# Minibinder design against a Bacteroidales DUF3299 domain-containing protein

This site mixes aliphatic and aromatic side chains with acidic ones, spread largely over strands and loops. A binder must cover the greasy patches without stranding the charges and backbone polar groups beside them. Here a 92-residue helical minibinder is altered step by step, and each variant is compared with the reference, the best design so far. All structures and outcomes are computed predictions, which real binding may not follow.

Target, the DUF3299 domain-containing protein: MKKVFFAIIFICCFCSVKAQKAIAWQALNDVTWKRSYVKALDGYYDVARFGASIEALNNKEILIKGFYVPIDMEGKIFALSKSPSNMCFFCGTGGIETVMEIFVKKGHKELKRVKTDKYIEIKGILRLNRNDPYHLMYMLYDAELVRVIK

Starting binder: QKEDQSPFLALLLGVSQLDYALERLEEKTDDEEELEEIRSYRKQLKELSKAIKKTDNRKLIVEFQFEFQGTDSFEEAIEIFEKMLRILERQQ

Structure prediction before any mutation:
């Protein structure tokens, strides 16, 4: 009986984890910055250290809400932001963890029609970028629009 | 390889967000002198975005990205972008 009870509790915990695929930006806040030698730049710079809860999301499909913003003025590169475009991420220390680079799934056209600053729900595979200066720290691969909220 | 290389996206995003904030300010501003100043800044941000995409100086761009991330005011951010534009234009 005790072993069956523990198995039931364990199964319920698994169900809760699956129900938590939808994440809020708070799930991405556990980042610390460590001064580290960066060989490509031949110097010491603050490099992101991801907490264990963020590391557990790496390579997982996630569902997240945010503001849709273009990164470039030509509208070719897009990001999801915790804040609308008129509340800049650079107005405080460590703001870049509130932005996610979007790689749209091949053949998915719906995201290209979303206007700047629409609040959307999006899904994709989260990838953590630790040391590539050409990409943001959070990357969402095979991204698809789920819905426009407002 | 260089044609397929994404520019430093955090810096480009900051430029894009600043331009978008200036667009919102432009829509709310009635003073013609302020409107001309806002439009001048937006033109400079467009030129900066082009210069960032064309440069091969990775170290310089990353240094500006770190300086930019440390800003806490609109005026400070503009000064950093003007500095970047002057430096990147000299490398042409």
């Amino acid at each position: 009986m005790k072993k069956v009870f523990f198995a039931i509790i364990f199964i319920c915990c698994f169900c809760s984890v699956k129900a938590q695929k939808a994440i809020a930006w708070q799930a991405l806040n556990d980042v610390t910055w460590k001064r580290s030698y960066v060989k490509a730049l031949d110097g010491y710079y603050d490099v992101a250290r991801f907490g264990a809860s963020i590391e557990a999301l790496n390579n997982k499909e996630i569902l997240i809400k945010g503001f849709y913003v273009p990164i470039d003025m030509e509208g070719k590169i897009f990001a999801l932001s915790k804040s609308p475009s008129n509340m800049c991420f650079f107005c405080g220390t460590g703001g870049i963890e509130t932005v996610m680079e979007i790689f749209v799934k091949k053949g998915h056209k719906e995201l290209k029609r979303v206007k700047t600053d629409k609040y959307i729900e999006i899904k994709g595979i989260l990838r953590l970028n630790r040391n590539d200066p050409y990409h943001l720290m959070y990357m969402l691969y095979d991204a698809e629009l789920v819905r426009v909220i407002k | 390889q260089k044609e397929d290389q994404s520019p430093f996206l955090a810096l480009l995003l900051g430029v894009s967000q600043l331009d978008y904030a200036l667009e919102r300010l432009e829509e709310k501003t009635d003073d013609e002198e302020e409107l001309e100043e806002i439009r001048s800044y937006r033109k400079q941000l467009k030129e900066l975005s082009k210069a960032i995409k064309k440069t091969d100086n990775r170290k310089l761009i990353v240094e500006f990205q770190f300086e930019f991330q440390g800003t806490d005011s609109f005026e400070e951010a503009i000064e950093i972008f003007e500095k970047m534009l002057r430096i990147l234009e000299r490398q042409q």

1. With Asp19Gln in place, the target is predicted to be engaged about as well as by the reference. Asp19, in the binder's first helix, lies against the target's Met73, whereas glutamine finds no lasting partner. The binder settles differently, losing the salt bridge from its Lys53 to the target's Glu74 while its Leu13 and Gln17 reach the target's Val69 and Ser85. These changes may cancel, and the starting design remains the reference.

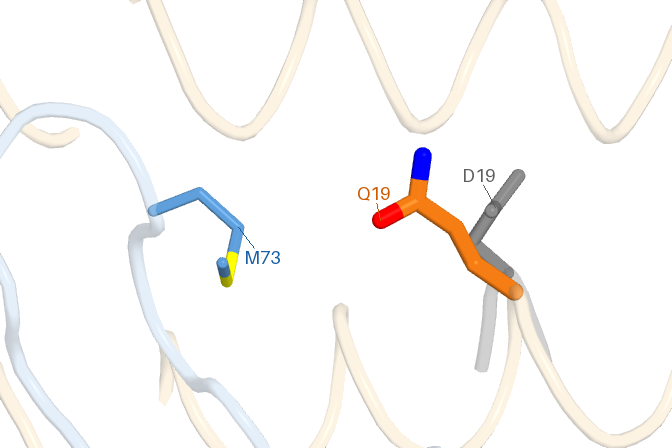
Asp19Gln beside the target's Met73, with the old side chain gray, the new one orange and target residues blue. Only one of the repeated predictions is pictured each time, with dashes for its possible hydrogen bonds; the text counts only contacts that most of the models share.

2. For Glu3Lys, the prediction is that binding goes sharply up. Glu3, in the binder's N-terminal loop, has no steady partner. Lysine rests against the target's Tyr45 and hydrogen-bonds with its Asp46, including backbone to backbone. As the binder repositions, its Lys2 meets the target's Trp33 and Asp46, and its Gln5 meets Val47, though some helix contacts lapse. Reversing the charge near Asp46 plausibly lets the loop dock along this strand. Glu3Lys is carried forward.

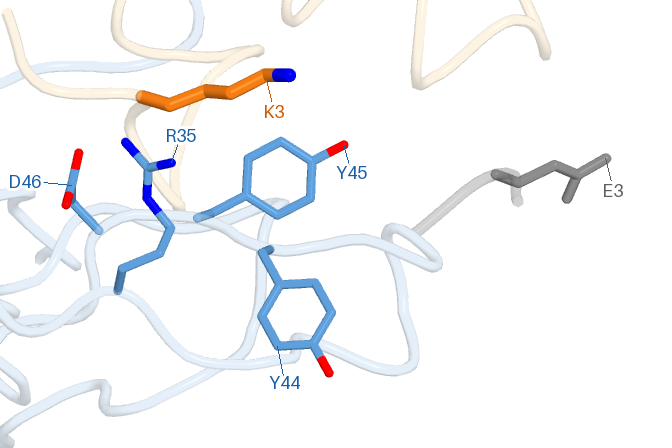
Glu3Lys with the target's Arg35, Tyr44, Tyr45 and Asp46, the old binder superimposed on the new pose.

3. The Gln5Pro variant behaves in the model as a compromised binder. In the same loop, Gln5 touches the target's Val47 and hydrogen-bonds to the backbone of its Arg130. Proline only grazes the area, and the binder's Ser16 loses its hydrogen bonds to the target's backbone. Proline has no hydrogen-bond donor, which probably matters here.

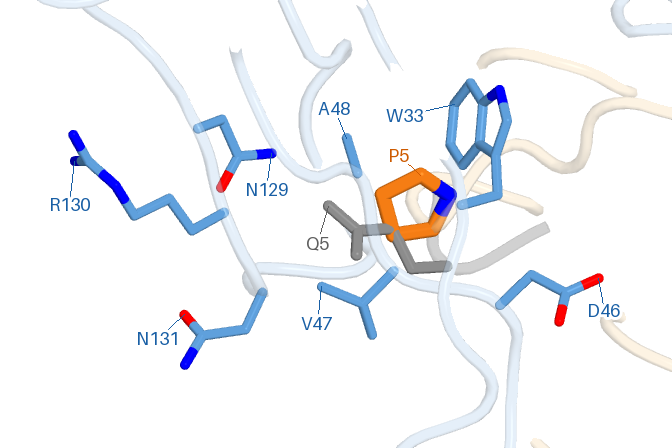
Gln5Pro among target residues including Asp46, Val47 and Arg130.

4. Versus the reference, the Tyr20Glu variant is predicted to be the weaker binder. Tyr20, in the first helix, leans on the target's Ser85, while glutamate merely brushes Ser85 and Thr116. The hydrogen bonds from the binder's Ser16 also disappear. Likely costs are the lost ring surface and a negative charge near the target's Asp117.

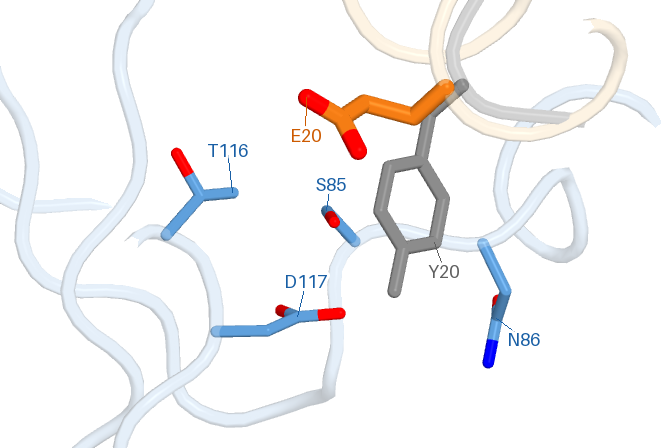
Tyr20Glu with the target's Ser85, Asn86, Thr116 and Asp117.

5. With Phe8Met, the computed affinity for the target falls. Phe8, early in the first helix, sits against the target's Tyr134, which methionine hardly reaches. The binder's Lys2 and Lys3 also lose contacts with the target's Trp33, Tyr45 and Asp46. A flexible chain seems a poor replacement for ring-against-ring packing.

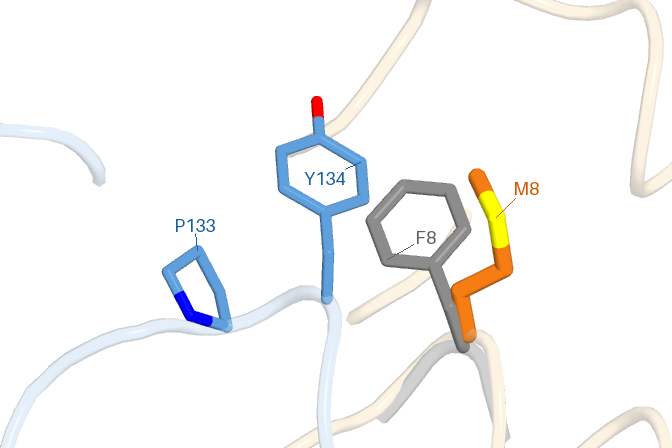
Phe8Met beside the target's Pro133 and Tyr134.

6. Within the binder, the Phe8Val substitution decreases the predicted affinity. Valine makes no lasting contact with the target's Tyr134, and the other contacts hold. Taken with methionine, this suggests that position 8 needs the reach and flat face of a ring as well as hydrophobicity.

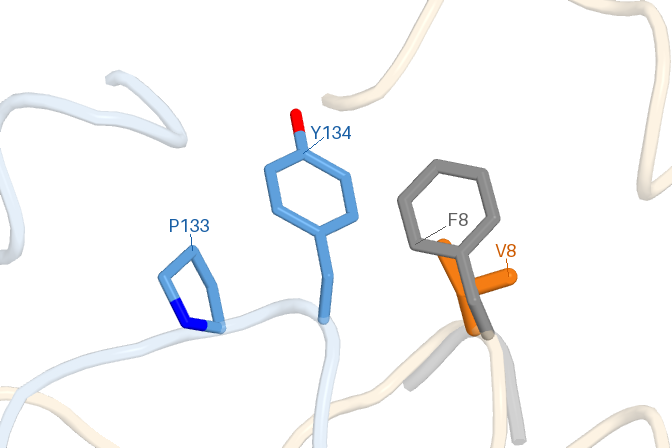
Phe8Val beside the target's Pro133 and Tyr134.

7. With Ser16Gly in place, the modelled binder engages the target far worse than the reference does. Ser16, midway along the first helix, hydrogen-bonds to the backbone of the target's Ile71 and Met73. Glycine has no hydroxyl and only skims Ile71, and the backbone bond from the binder's Leu13 to that residue goes too. The hydroxyl appears to pin the helix to the target, and glycine may also loosen the helix itself.

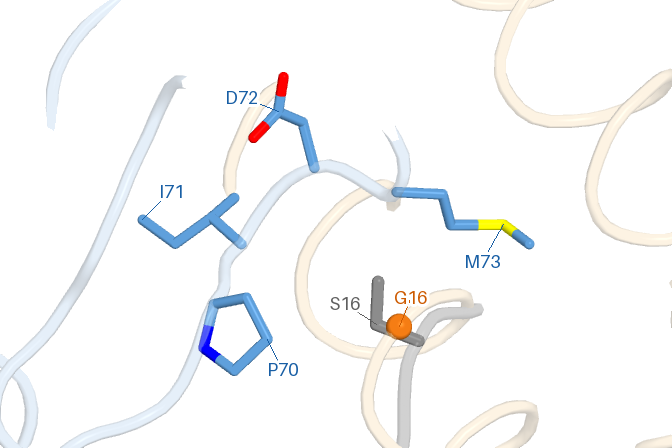
Ser16Gly with the target's Pro70, Ile71, Asp72 and Met73.

8. The computed call for Leu12Tyr is that binding is steeply down. Leu12, a helical turn before Ser16, nestles against the target's Ile71. With tyrosine, the binder cannot be placed reliably, so no new contacts can be described. The space may be closely fitted to leucine and unable to take a large polar ring.

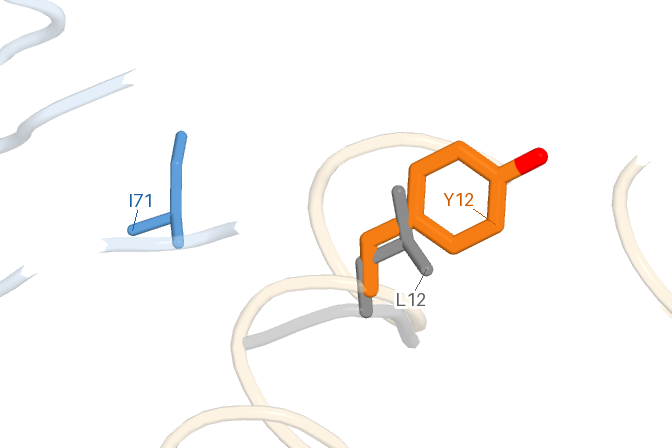
Leu12Tyr and the target's Ile71.

9. The Leu12Ala variant is modelled as a badly compromised binder. Alanine scarcely reaches the target's Ile71, and the binder's Lys2 and Lys3 lose their hold on the target's Asp46. A methyl group presumably leaves leucine's space unfilled, with effects extending to the N-terminal loop.

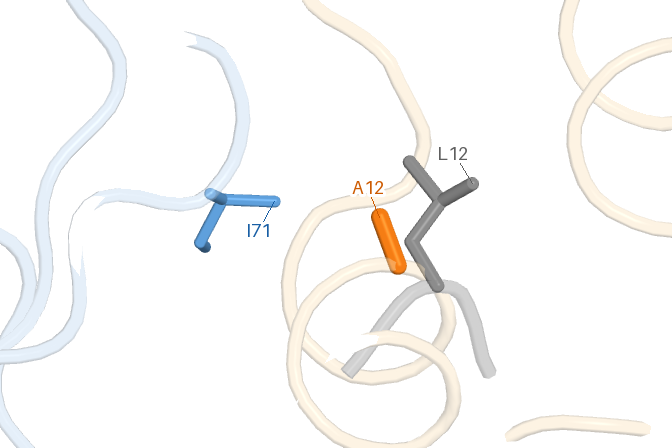
Leu12Ala and the target's Ile71.

10. Against the reference, Leu12Ile is expected to give a much weaker binder. Isoleucine still touches the target's Ile71 and adds Asp72, yet the binder's Lys2 and Lys3 lose contacts with the target's Trp33, Asp46 and Tyr45. The local contacts do not explain so large a drop. Since the isomers match in size, shape is the likely issue: branching next to the backbone may disturb how the helix sits.

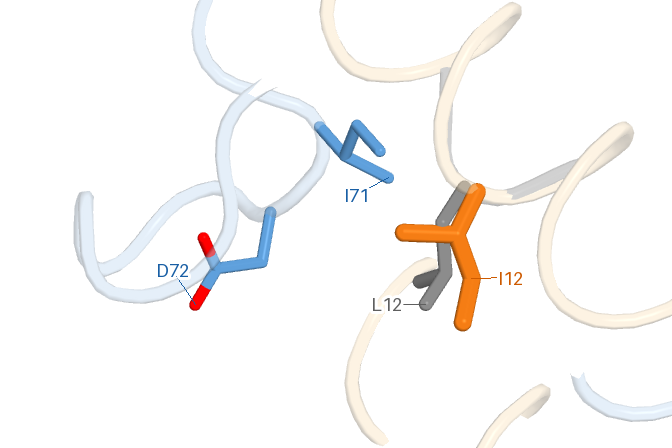
Leu12Ile with the target's Ile71 and Asp72.

11. With Leu9Ile, the predicted affinity falls. Leu9, in the first helix, fits among the target's Ile71, Glu101, Tyr134, His135 and Leu136. Isoleucine keeps these neighbors except Glu101, but the binder's Leu13 leaves the target's Val99 and its Ser16 loses its hydrogen bonds. The altered branching may nudge the helix out of position.

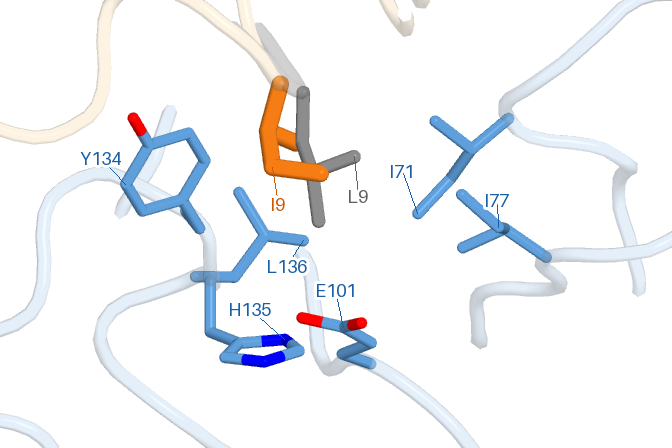
Leu9Ile among the target's Ile71, Ile77, Glu101, Tyr134, His135 and Leu136.

12. The Gln5Glu substitution greatly decreases the binder's modelled affinity. Glutamate keeps neither the contact with the target's Val47 nor the hydrogen bond to its Arg130 backbone. The binder moves, and its Lys2 and Lys3 lose contacts along the target's strands. Like proline, glutamate lacks a side-chain donor, and repulsion from the target's Asp46 could explain the larger penalty.

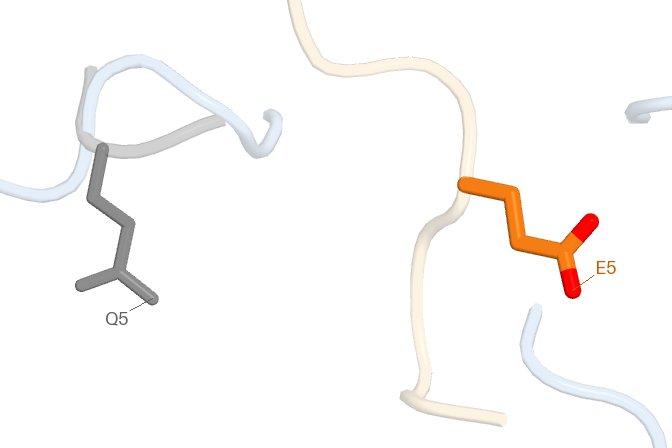
Gln5Glu, with the old binder superimposed on the new pose and no target residue near enough to draw.

13. With Leu12Lys in place, predicted engagement is far worse than for the reference. Lysine makes only glancing contact with the target's Ile71, and the binder reorients, again losing N-terminal contacts. A charged chain is a poor match for an aliphatic partner. Every replacement tried here, whether aromatic, small, isomeric or charged, points to a need for leucine's particular shape.

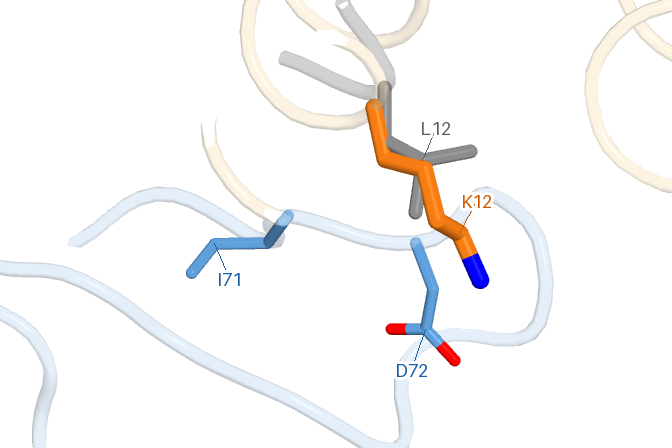
Leu12Lys with the target's Ile71 and Asp72.

14. For Ser6Phe, the prediction is that binding goes sharply up. Ser6, just before the first helix, hydrogen-bonds to the backbone of the target's His135 and touches its Leu136. Phenylalanine instead lies against the target's Asn129, Arg130, Asp132 and Met137. The binder's Asp4 also gains contact with the target's Trp33 and Asp46, and its Gln5 with Val38. Burying a ring and seating the loop more fully seem to outweigh the lost hydrogen bond. Ser6Phe joins Glu3Lys in the reference.

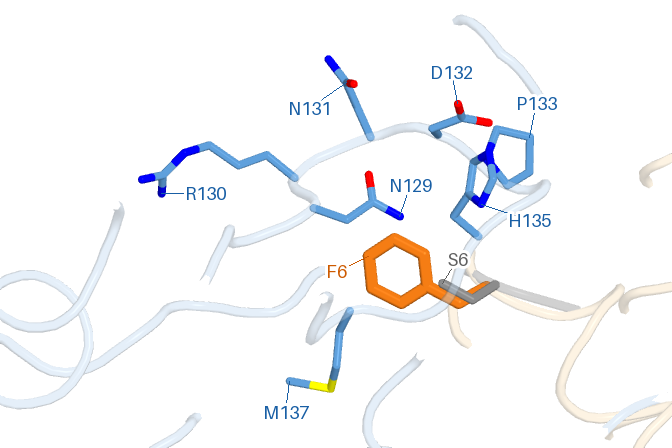
Ser6Phe among target residues including Asn129, Arg130, Asp132 and Met137.

15. The Ser16Thr variant behaves in the model as a binder roughly equivalent to the reference. Threonine preserves the hydrogen bonds to the backbone of the target's Ile71 and Met73 and adds packing from its Pro70 through Met73, without clear benefit. Set beside glycine, this suggests that the hydroxyl is what counts. Ser16 stays.

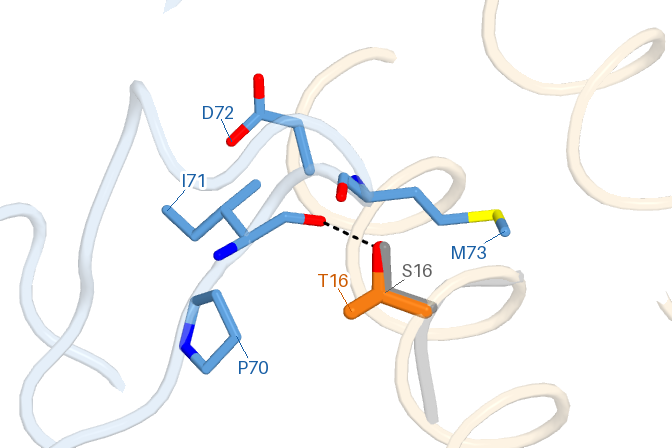
Ser16Thr with the target's Pro70, Ile71, Asp72 and Met73.

The best design overall is Glu3Lys + Ser6Phe, predicted to bind far better than the starting design, with a confidently modelled interface.

Final binder: QKKDQFPFLALLLGVSQLDYALERLEEKTDDEEELEEIRSYRKQLKELSKAIKKTDNRKLIVEFQFEFQGTDSFEEAIEIFEKMLRILERQQ

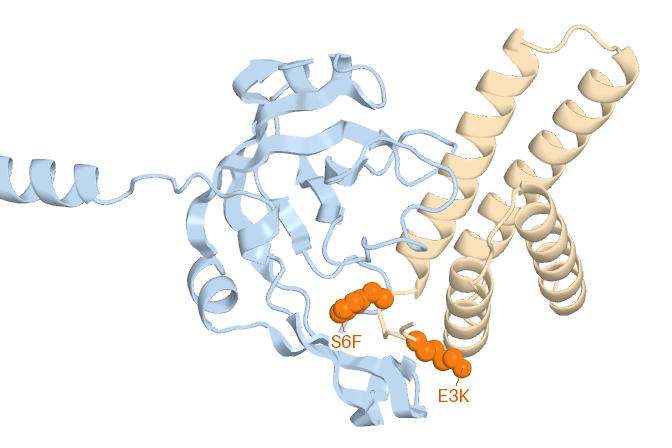
The final complex, with the target pale blue, the binder pale orange and the side chains that differ from the start as orange spheres.

For this target, the predictions favor a binder whose N-terminal loop docks beside a well-seated first helix. In the loop, they favor lysine at position 3 by the target's Tyr45 and Asp46, glutamine at 5 to reach its Arg130 backbone, and phenylalanine at 6 against its Asn129, Arg130, Asp132 and Met137. In the helix, they favor phenylalanine at 8 for the target's Tyr134, leucines at 9 and 12 near its Ile71, serine or threonine at 16 for its Ile71 and Met73 backbone, and tyrosine at 20 by its Ser85. Position 19 accepts aspartate or glutamine, and the supporting contacts from the second and third helices were not directly tested.

The predictions argue against glutamate at binder positions 3, 5 and 20, proline at 5, losing the ring at 8 or the hydroxyl at 16, and replacing either leucine, even with isoleucine.